# Shaping a minibinder against a type I site-specific deoxyribonuclease

Target sequence: MDFIDQLRVLATRISTTRALIQTEEATKNAMVMPLIQILGYNVFDPLEVTPEIVADVGTKKGEKVDYAILRDGKPIILFECKKAGAELSINHAGQLFRYFHVTAARFGVLTNGLVYRFFTDLATSTQF

Starting binder sequence: QEEEEEEEAIREAAAKLSPEEKETFKKALKELEPAEEEVMRKFPPDSPADRAIMLLRLIRKMLIAAGAGASIAIKKSDDILEITIRLEPPPEQ

Modelled complex:
């Protein structure tokens, strides 16, 4: 089964179970993580996908992003998830932008499982 | 090798699309093209740009998966590039 067939099966399952997906954690588990896996990342391997990434400095205390896709031990894509149906405010993207200044990641995704907002900062080229 | 395999998988999946889905996908790729060019200029291949290529392939896979209901929006404000992909139409009242 190729990835488009898998994605269509996922979409059907989400549609039939949508009323049960009422929390941020349910959205992560039923929508976002399955999508990331179908797209080619092993969400059960912390060397590929690491939950709850925290930067050392330069962010608010206790702040963390929900997931990072890793390559060679470094975060390359950051994910911030909100519950399904939530509006995706630009204020929610501020967390991703702060992480761009203190990690090697240059790509961030803000999502509610149905809408995916990808961000990259074209001005900041800092190598980490 | 890994990149060539992913590009072929994307091409094969796109070939399975209906005519309506193919048109939606082609339109989305045309809207995406300027943003891809900017990303590739900033993050050239054969270096850390590996990460940019991975992101762009991810976006193309999502566009194929979204089918005829896909929508894409590109926004650039100052130096922040934003690409929005909607996999489901907004709910209606």
């Amino acid at each position: 089964m190729d990835f488009i067939d898998q994605l269509r099966v996922l979409a059907t399952r989400i549609s039939t179970t949508r009323a049960l997906i009422q929390t941020e954690e349910a959205t992560k588990n039923a929508m976002v993580m399955p999508l990331i896996q179908i797209l080619g990342y092993n969400v059960f391997d912390p060397l590929e996908v690491t939950p709850e990434i925290v930067a050392d400095v330069g962010t608010k205390k206790g702040e963390k992003v929900d997931y990072a896709i890793l390559r060679d031990g470094k975060p390359i894509i950051l994910f911030e998830c909100k519950k399904a149906g939530a509006e995706l405010s630009i204020n929610h993207a501020g967390q991703l932008f702060r992480y761009f200044h203190v990690t090697a990641a240059r790509f961030g995704v803000l999502t509610n499982g149905l809408v995916y907002r990808f961000f990259t900062d074209l001005a900041t080229s800092t190598q980490f | 090798q890994e990149e060539e395999e992913e590009e072929e998988a994307i091409r094969e999946a796109a070939a399975k699309l209906s005519p309506e889905e193919k048109e939606t996908f082609k339109k989305a790729l045309k809207e995406l093209e300027p943003a891809e060019e900017e990303v590739m200029r900033k993050f050239p291949p054969d270096s850390p740009a590996d990460r940019a290529i991975m992101l762009l392939r991810l976006i193309r896979k999502m566009l194929i998966a979204a089918g005829a209901g896909a929508s894409i929006a590109i926004k650039k404000s100052d130096d922040i590039l934003e690409i929005t992909i909607r996999l489901e139409p907004p709910p209606e009242q």

The target is a type I site-specific deoxyribonuclease from Pseudomonadota, or possibly one domain of it, and the binder has 93 residues. All structures and binding effects described here come from computation, not from laboratory measurement.

At the site, the binder's strand 2 and its flanking loops form backbone hydrogen bonds along target residues Leu114 to Leu122. The binder's helix 3 covers a hydrophobic surface that includes the target's Leu39, Ile77, Phe107 and Phe118, while helix 1 meets the target's N-terminal helix at Phe3 and Ile4. Each candidate is built from the best design so far and compared with it.

## The paired strand and the helices beside it

The first candidate swaps Leu81 to Thr in the binder's strand 2, and the predicted binding call is a large loss. Leu81 pairs its backbone with the target's Thr120 and rests against both Thr120 and Leu122. With threonine, the binder cannot be placed reliably on the target. A shorter, more polar side chain probably covers this patch poorly. The starting design stays.

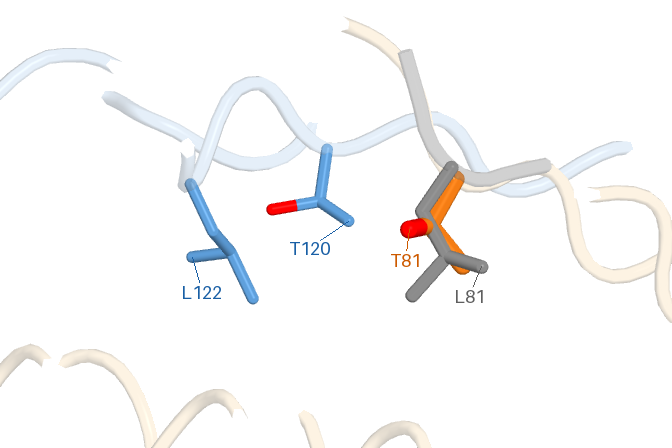
Binder Leu81 to Thr beside target Thr120 and Leu122, with the old side chain in gray, the new one in orange and target residues in blue. Only one of the repeated predictions is pictured each time, with dashes for its possible hydrogen bonds; the text follows the consensus of the predictions, so the two can differ.

Following Ile10 to Leu in helix 1 and Asp79 to Lys in the loop before strand 2, the complex is predicted to be less stable. Leu10 makes fuller contact with the target's Phe3, and Lys79 keeps the aspartate's contacts with target Leu122 and Ala123. Next door, however, binder Ile80 loses touch with target Asp121. The charge reversal may disturb this corner, but either swap could be responsible, and neither is kept.

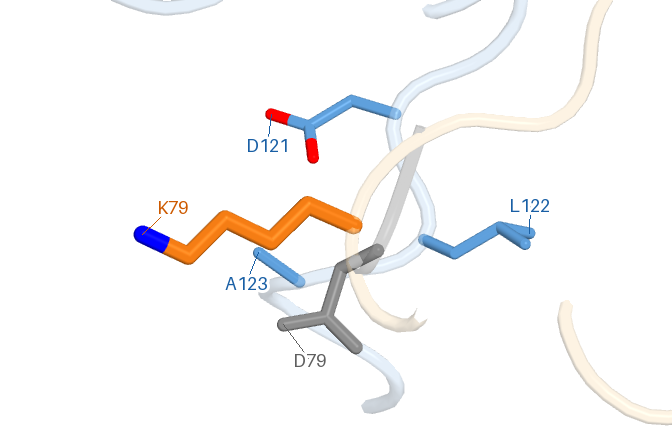
Binder Asp79 to Lys, with target Asp121, Leu122 and Ala123.

If Pro48 to Asp and Ile59 to Ala are introduced into the binder, binding is expected to suffer. Position 48, in the loop before helix 3, has no lasting target contact in either form, and position 59, within that helix, still reaches the target's Phe118. Yet the binder shifts, breaking its salt bridges to target Asp2 and Arg8 and parting its Ala13 from target Phe3. A looser loop or a less well filled interface could cause this. Both swaps are dropped.

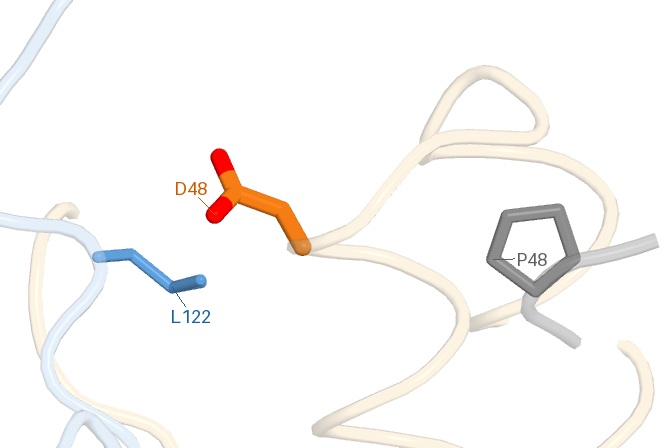
Binder Pro48 to Asp near target Leu122, with the old binder overlaid on the new pose.

For Glu82 to Tyr together with Ile83 to Tyr, both in strand 2, the computed call is a large loss of binding. Glu82 forms a salt bridge with the target's Arg117 and touches its Phe119, while Ile83 pairs backbones with target Phe118. The candidate has no dependable bound arrangement. Losing the charge pair and crowding the strand with aromatic rings are both plausible causes.

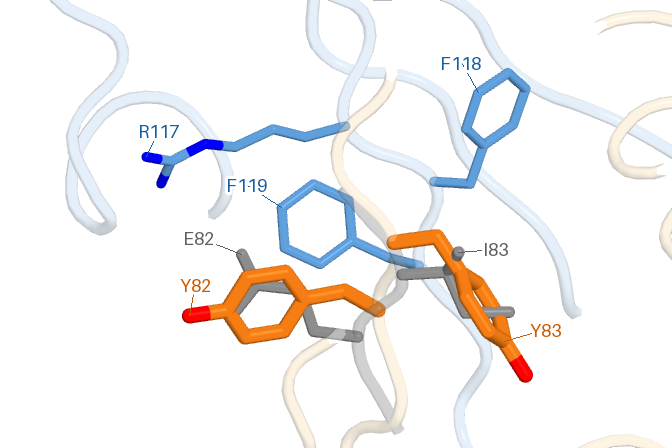
Binder Glu82 to Tyr and Ile83 to Tyr, with target Arg117, Phe118 and Phe119.

## Around the target's N-terminal helix

After Ala13 to Leu in the binder's helix 1, the modelled complex is less stable. Alanine nestles against the target's Phe3 and Ile4, whereas leucine gives these up and only grazes target Arg8. The space seems to suit a methyl group better than a longer hydrophobic side chain.

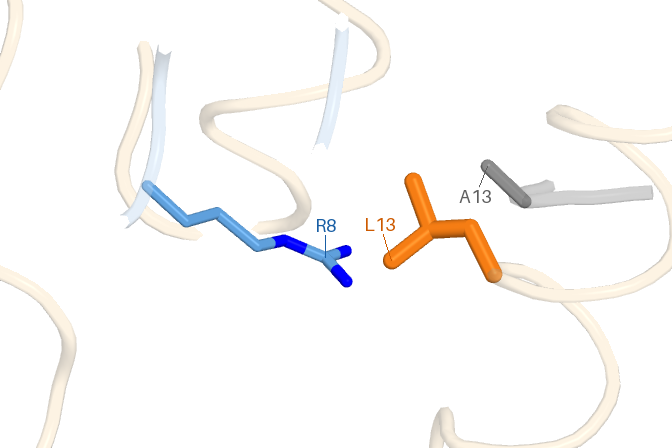
Binder Ala13 to Leu near target Arg8, with the old binder overlaid on the new pose.

If Glu88 to Leu is introduced in the loop after strand 2, the predicted verdict is little change. Leucine keeps the glutamate's contact with target Leu114 and also reaches target Ala11. Extra hydrophobic contact at this edge apparently adds little, so the starting design remains the best so far.

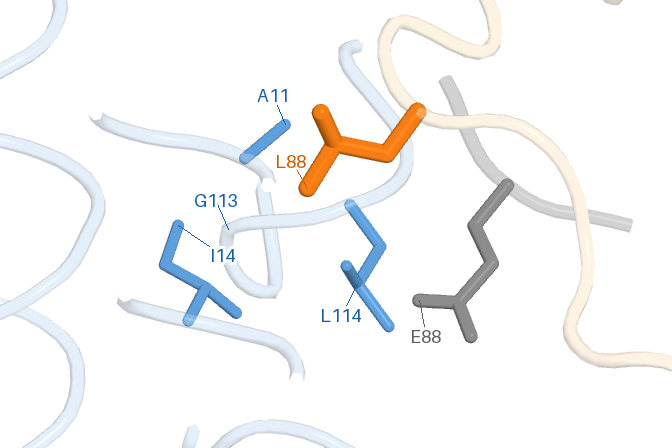
Binder Glu88 to Leu, with target Ala11, Ile14, Gly113 and Leu114.

The predicted binding call for Ile64 to Thr in helix 3 is a heavy loss. Isoleucine lies against the target's Phe3 and Ile4, and with threonine no convincing complex emerges. Threonine keeps the branched shape but is smaller and carries a hydroxyl, probably a poor match for such oily partners.

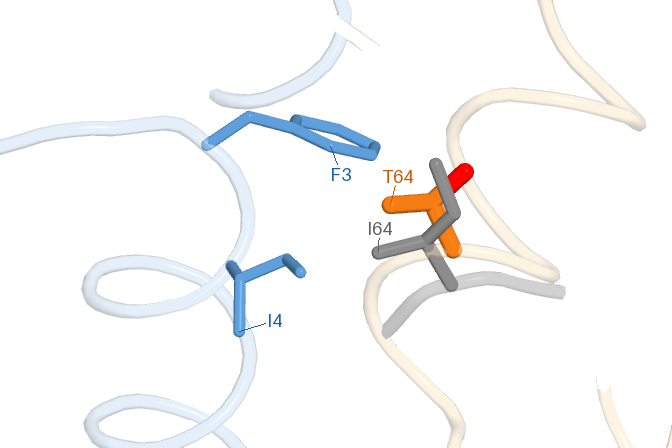
Binder Ile64 to Thr, with target Phe3 and Ile4.

Following Ala65 to Lys, one position along, the complex is predicted to be far less stable. Alanine touches the target's Leu7, while the lysine candidate's placement is too uncertain to read contacts from. A long, charged side chain is likely hard to accommodate against leucine.

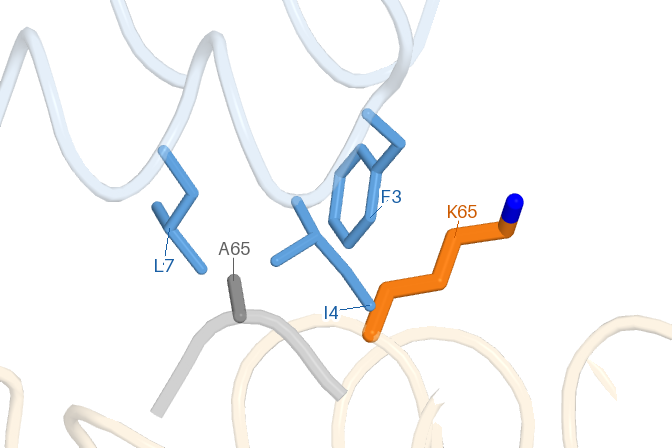
Binder Ala65 to Lys, with target Phe3, Ile4 and Leu7.

If the swap is Ala65 to Ile, binding is expected to weaken. Isoleucine keeps the contact with target Leu7, and binder Met62 gains one with target Leu35, so the contacts alone do not explain the drop. Together, the two swaps suggest that bulk is unwelcome at position 65, and charged bulk more so.

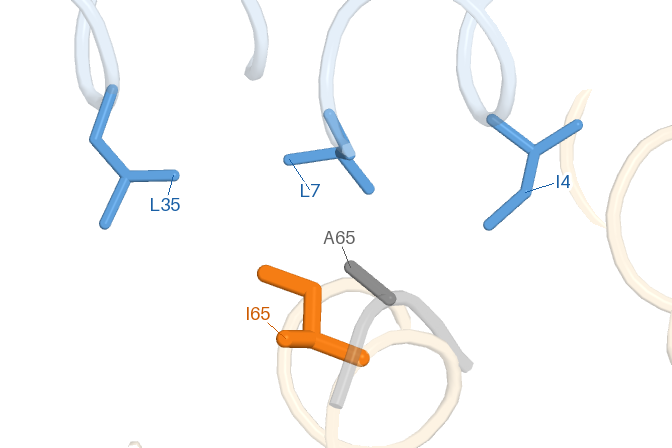
Binder Ala65 to Ile, with target Ile4, Leu7 and Leu35.

For Lys16 to Ala in helix 1, the computed binding call is essentially no change. The lysine's salt bridge to target Asp2 disappears and the binder shifts, also losing contacts such as the bridge from its Glu21 to target Arg8. New contacts may compensate, including those of binder Arg51 with the target's Arg106 and Asp121 backbone. The swap is not carried forward.

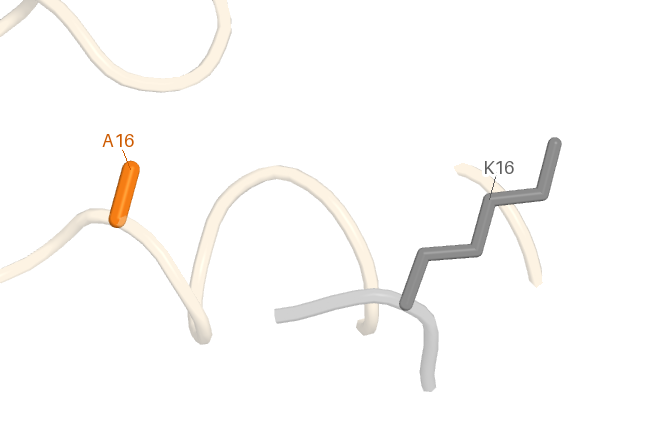
Binder Lys16 to Ala, with the old binder overlaid on the new pose and no target residue close enough to draw.

## Helix 3, its approach and the target's sheet

With Pro48 to Leu in the binder's loop, the modelled complex is less stable. Neither residue holds a steady contact with the target, but binder Val39 comes away from target Phe107. Both candidates that replace this proline fare worse, which suggests that its rigid ring helps shape the loop, though only this one tests it alone.

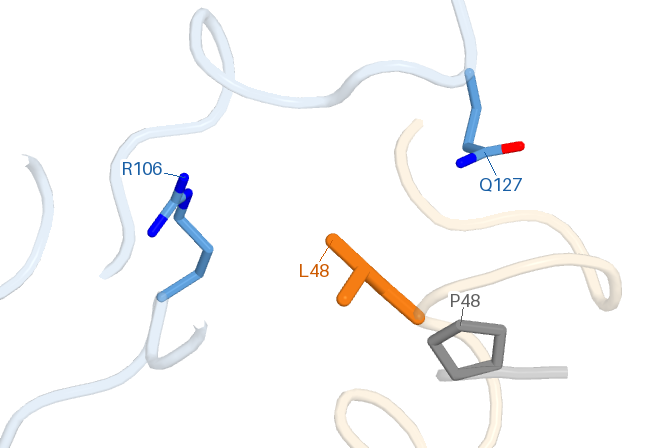
Binder Pro48 to Leu, with target Arg106 and Gln127.

If Asp46 to Ser in that loop and Leu55 to Trp in helix 3 are introduced, the predicted verdict is improved binding. Position 46 has no persistent target contact before or after. Trp55 retains the leucine's contacts with target Ile77, Phe107 and Phe118 and extends to Phe119 and Thr120. Binder Met62 also reaches target Leu35, and binder Leu87 settles against target Leu114.

The broad indole ring plausibly covers the target's sheet more completely, although its effect cannot be separated from that of Ser46. Both swaps are carried forward in the new best design so far.

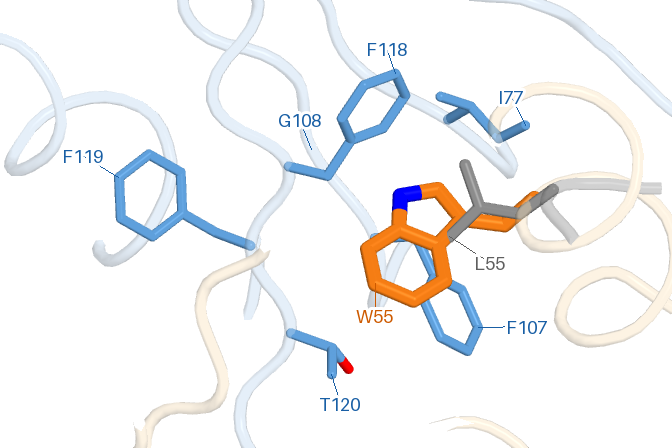
Binder Leu55 to Trp, with target Ile77, Phe107, Gly108, Phe118, Phe119 and Thr120.

The predicted binding call for Lys42 to Arg in helix 2 is about even. In this design, lysine touches target Leu122 and hydrogen bonds to the backbone of target Thr124. Arginine does the same and adds a bond to the Leu122 backbone. Either long, positive side chain seems adequate, and lysine stays.

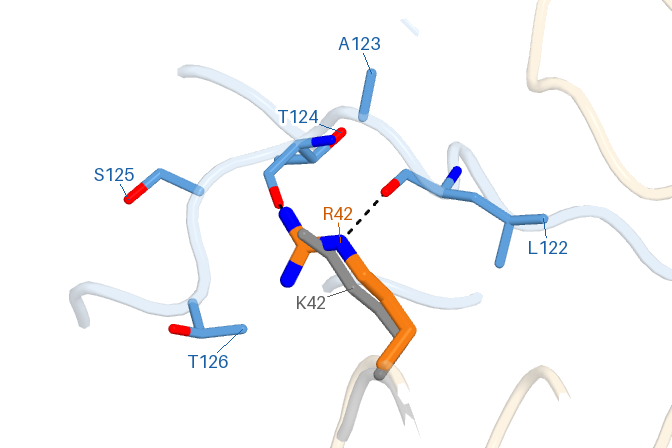
Binder Lys42 to Arg, with target residues Leu122 through Thr126.

Following Ile59 to Ala in helix 3, the computed complex is far less stable. Alanine still touches target Phe118, but other binder residues let go: Arg51 of target Phe107, Trp55 of target Phe119, and Lys61 of the target's Leu39 backbone. The isoleucine's bulk may help seat the whole helix.

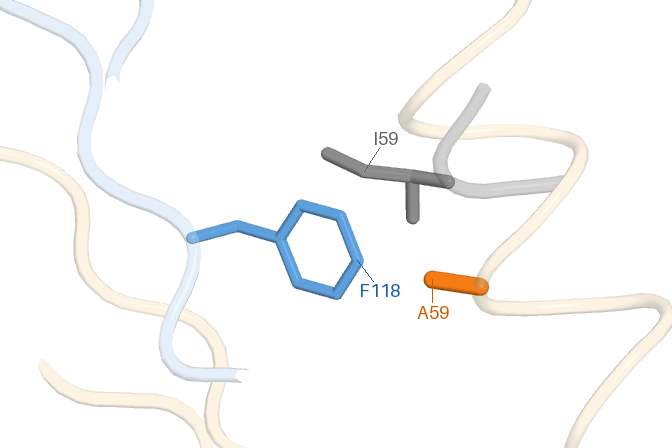
Binder Ile59 to Ala, with target Phe118.

If Lys16 to Ala is combined with Ile85 to Val in strand 2, binding is expected to fall sharply. Valine preserves the backbone pairing with target Tyr116 and the contact with target Phe118. Ala16 loses the target's Asp2 and Ile4, and the binder shifts, giving up contacts with target Phe3, Arg8 and Phe107. The lysine swap made little difference earlier, which casts suspicion on the shorter valine, but that was in a different design. Neither swap is kept.

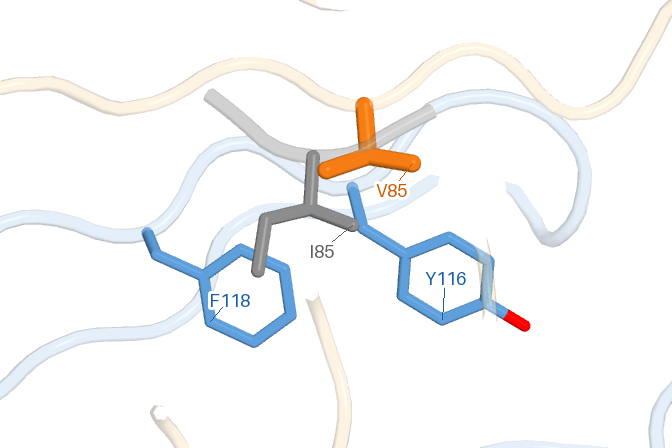
Binder Ile85 to Val, with target Tyr116 and Phe118.

For the binder's Ile85 to Met alone, the predicted call is a large loss. Contacts with target Tyr116 and Phe118 persist, and binder Asp79 gains contact with target Leu122, so nothing there accounts for the result. Position 85 may need both the size and the shape of isoleucine: valine is smaller, and methionine lacks the branching that favors strands.

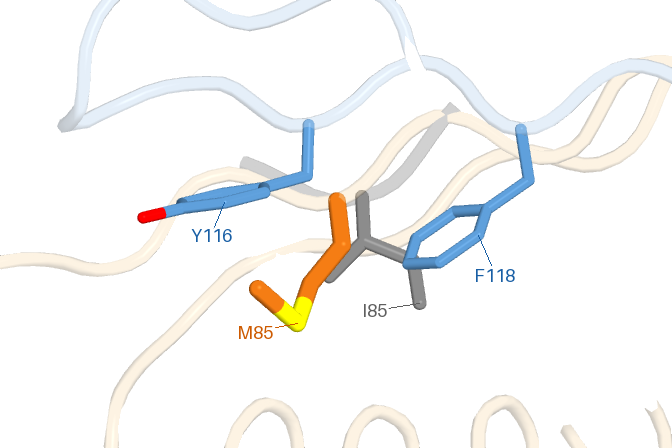
Binder Ile85 to Met, with target Tyr116 and Phe118.

With Lys42 to Arg and Ile59 to Ala together in the binder, the modelled complex is much less stable. Arg42 touches target Leu122 but lacks the lysine's bond to target Thr124. Ala59 no longer holds target Phe118, and binder Trp55 loses target Ile77, among other changes. Given the single swaps on this same design, Ala59 is the likely cause.

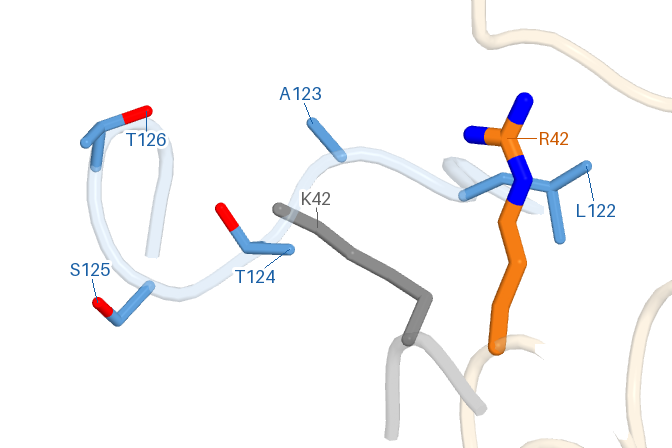
Binder Lys42 to Arg in the paired swap, with target residues Leu122 through Thr126.

If Ser47 to Gly is introduced in the loop before helix 3, the predicted verdict is better binding. Neither residue makes a lasting target contact, but the interface adjusts. Binder Trp55 trades its packing against target Phe119 and Thr120 for contact with Val109 and a hydrogen bond to Thr120. Binder Ile80 reaches target Phe100, while binder Ala52 leaves target Phe107. Glycine's backbone freedom may let the helix and its tryptophan settle more comfortably. The swap is kept.

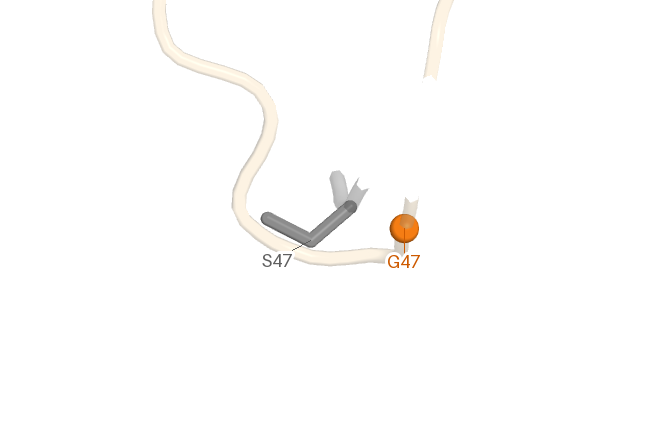
Binder Ser47 to Gly, with no target residue close enough to draw.

## The whole interface

The best design overall carries Asp46 to Ser, Ser47 to Gly and Leu55 to Trp. It is predicted to bind far better than the starting design, and its interface is modelled with confidence.

Final binder sequence: QEEEEEEEAIREAAAKLSPEEKETFKKALKELEPAEEEVMRKFPPSGPADRAIMWLRLIRKMLIAAGAGASIAIKKSDDILEITIRLEPPPEQ

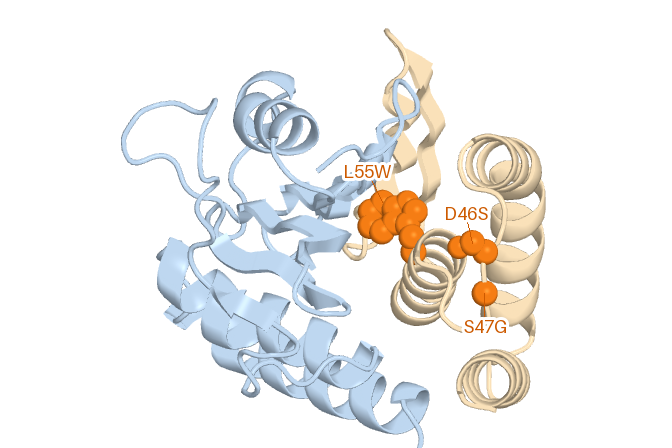
The final complex, with the target in pale blue, the binder in pale orange and side chains that differ from the start as orange spheres.

For this target, the predictions favor a paired strand backed by closely fitted hydrophobic side chains. On the binder's strand, that means leucine at 81 and isoleucine at 85, with Glu82 facing target Arg117. On helix 3, they favor isoleucine at 59 against target Phe118, isoleucine at 64 against target Phe3, and a broad tryptophan at 55, tested only alongside Ser46. The preceding loop does best with flexible Gly47 next to rigid Pro48, and positions 13 and 65 with small alanines against the target's N-terminal helix.

The predictions argue against polar threonine at binder positions 64 and 81, added bulk at 13 or 65, trimming 59, reshaping 85, and tyrosines at both 82 and 83. They leave more freedom at 42 and 88, where additional contacts bring little change in expected binding.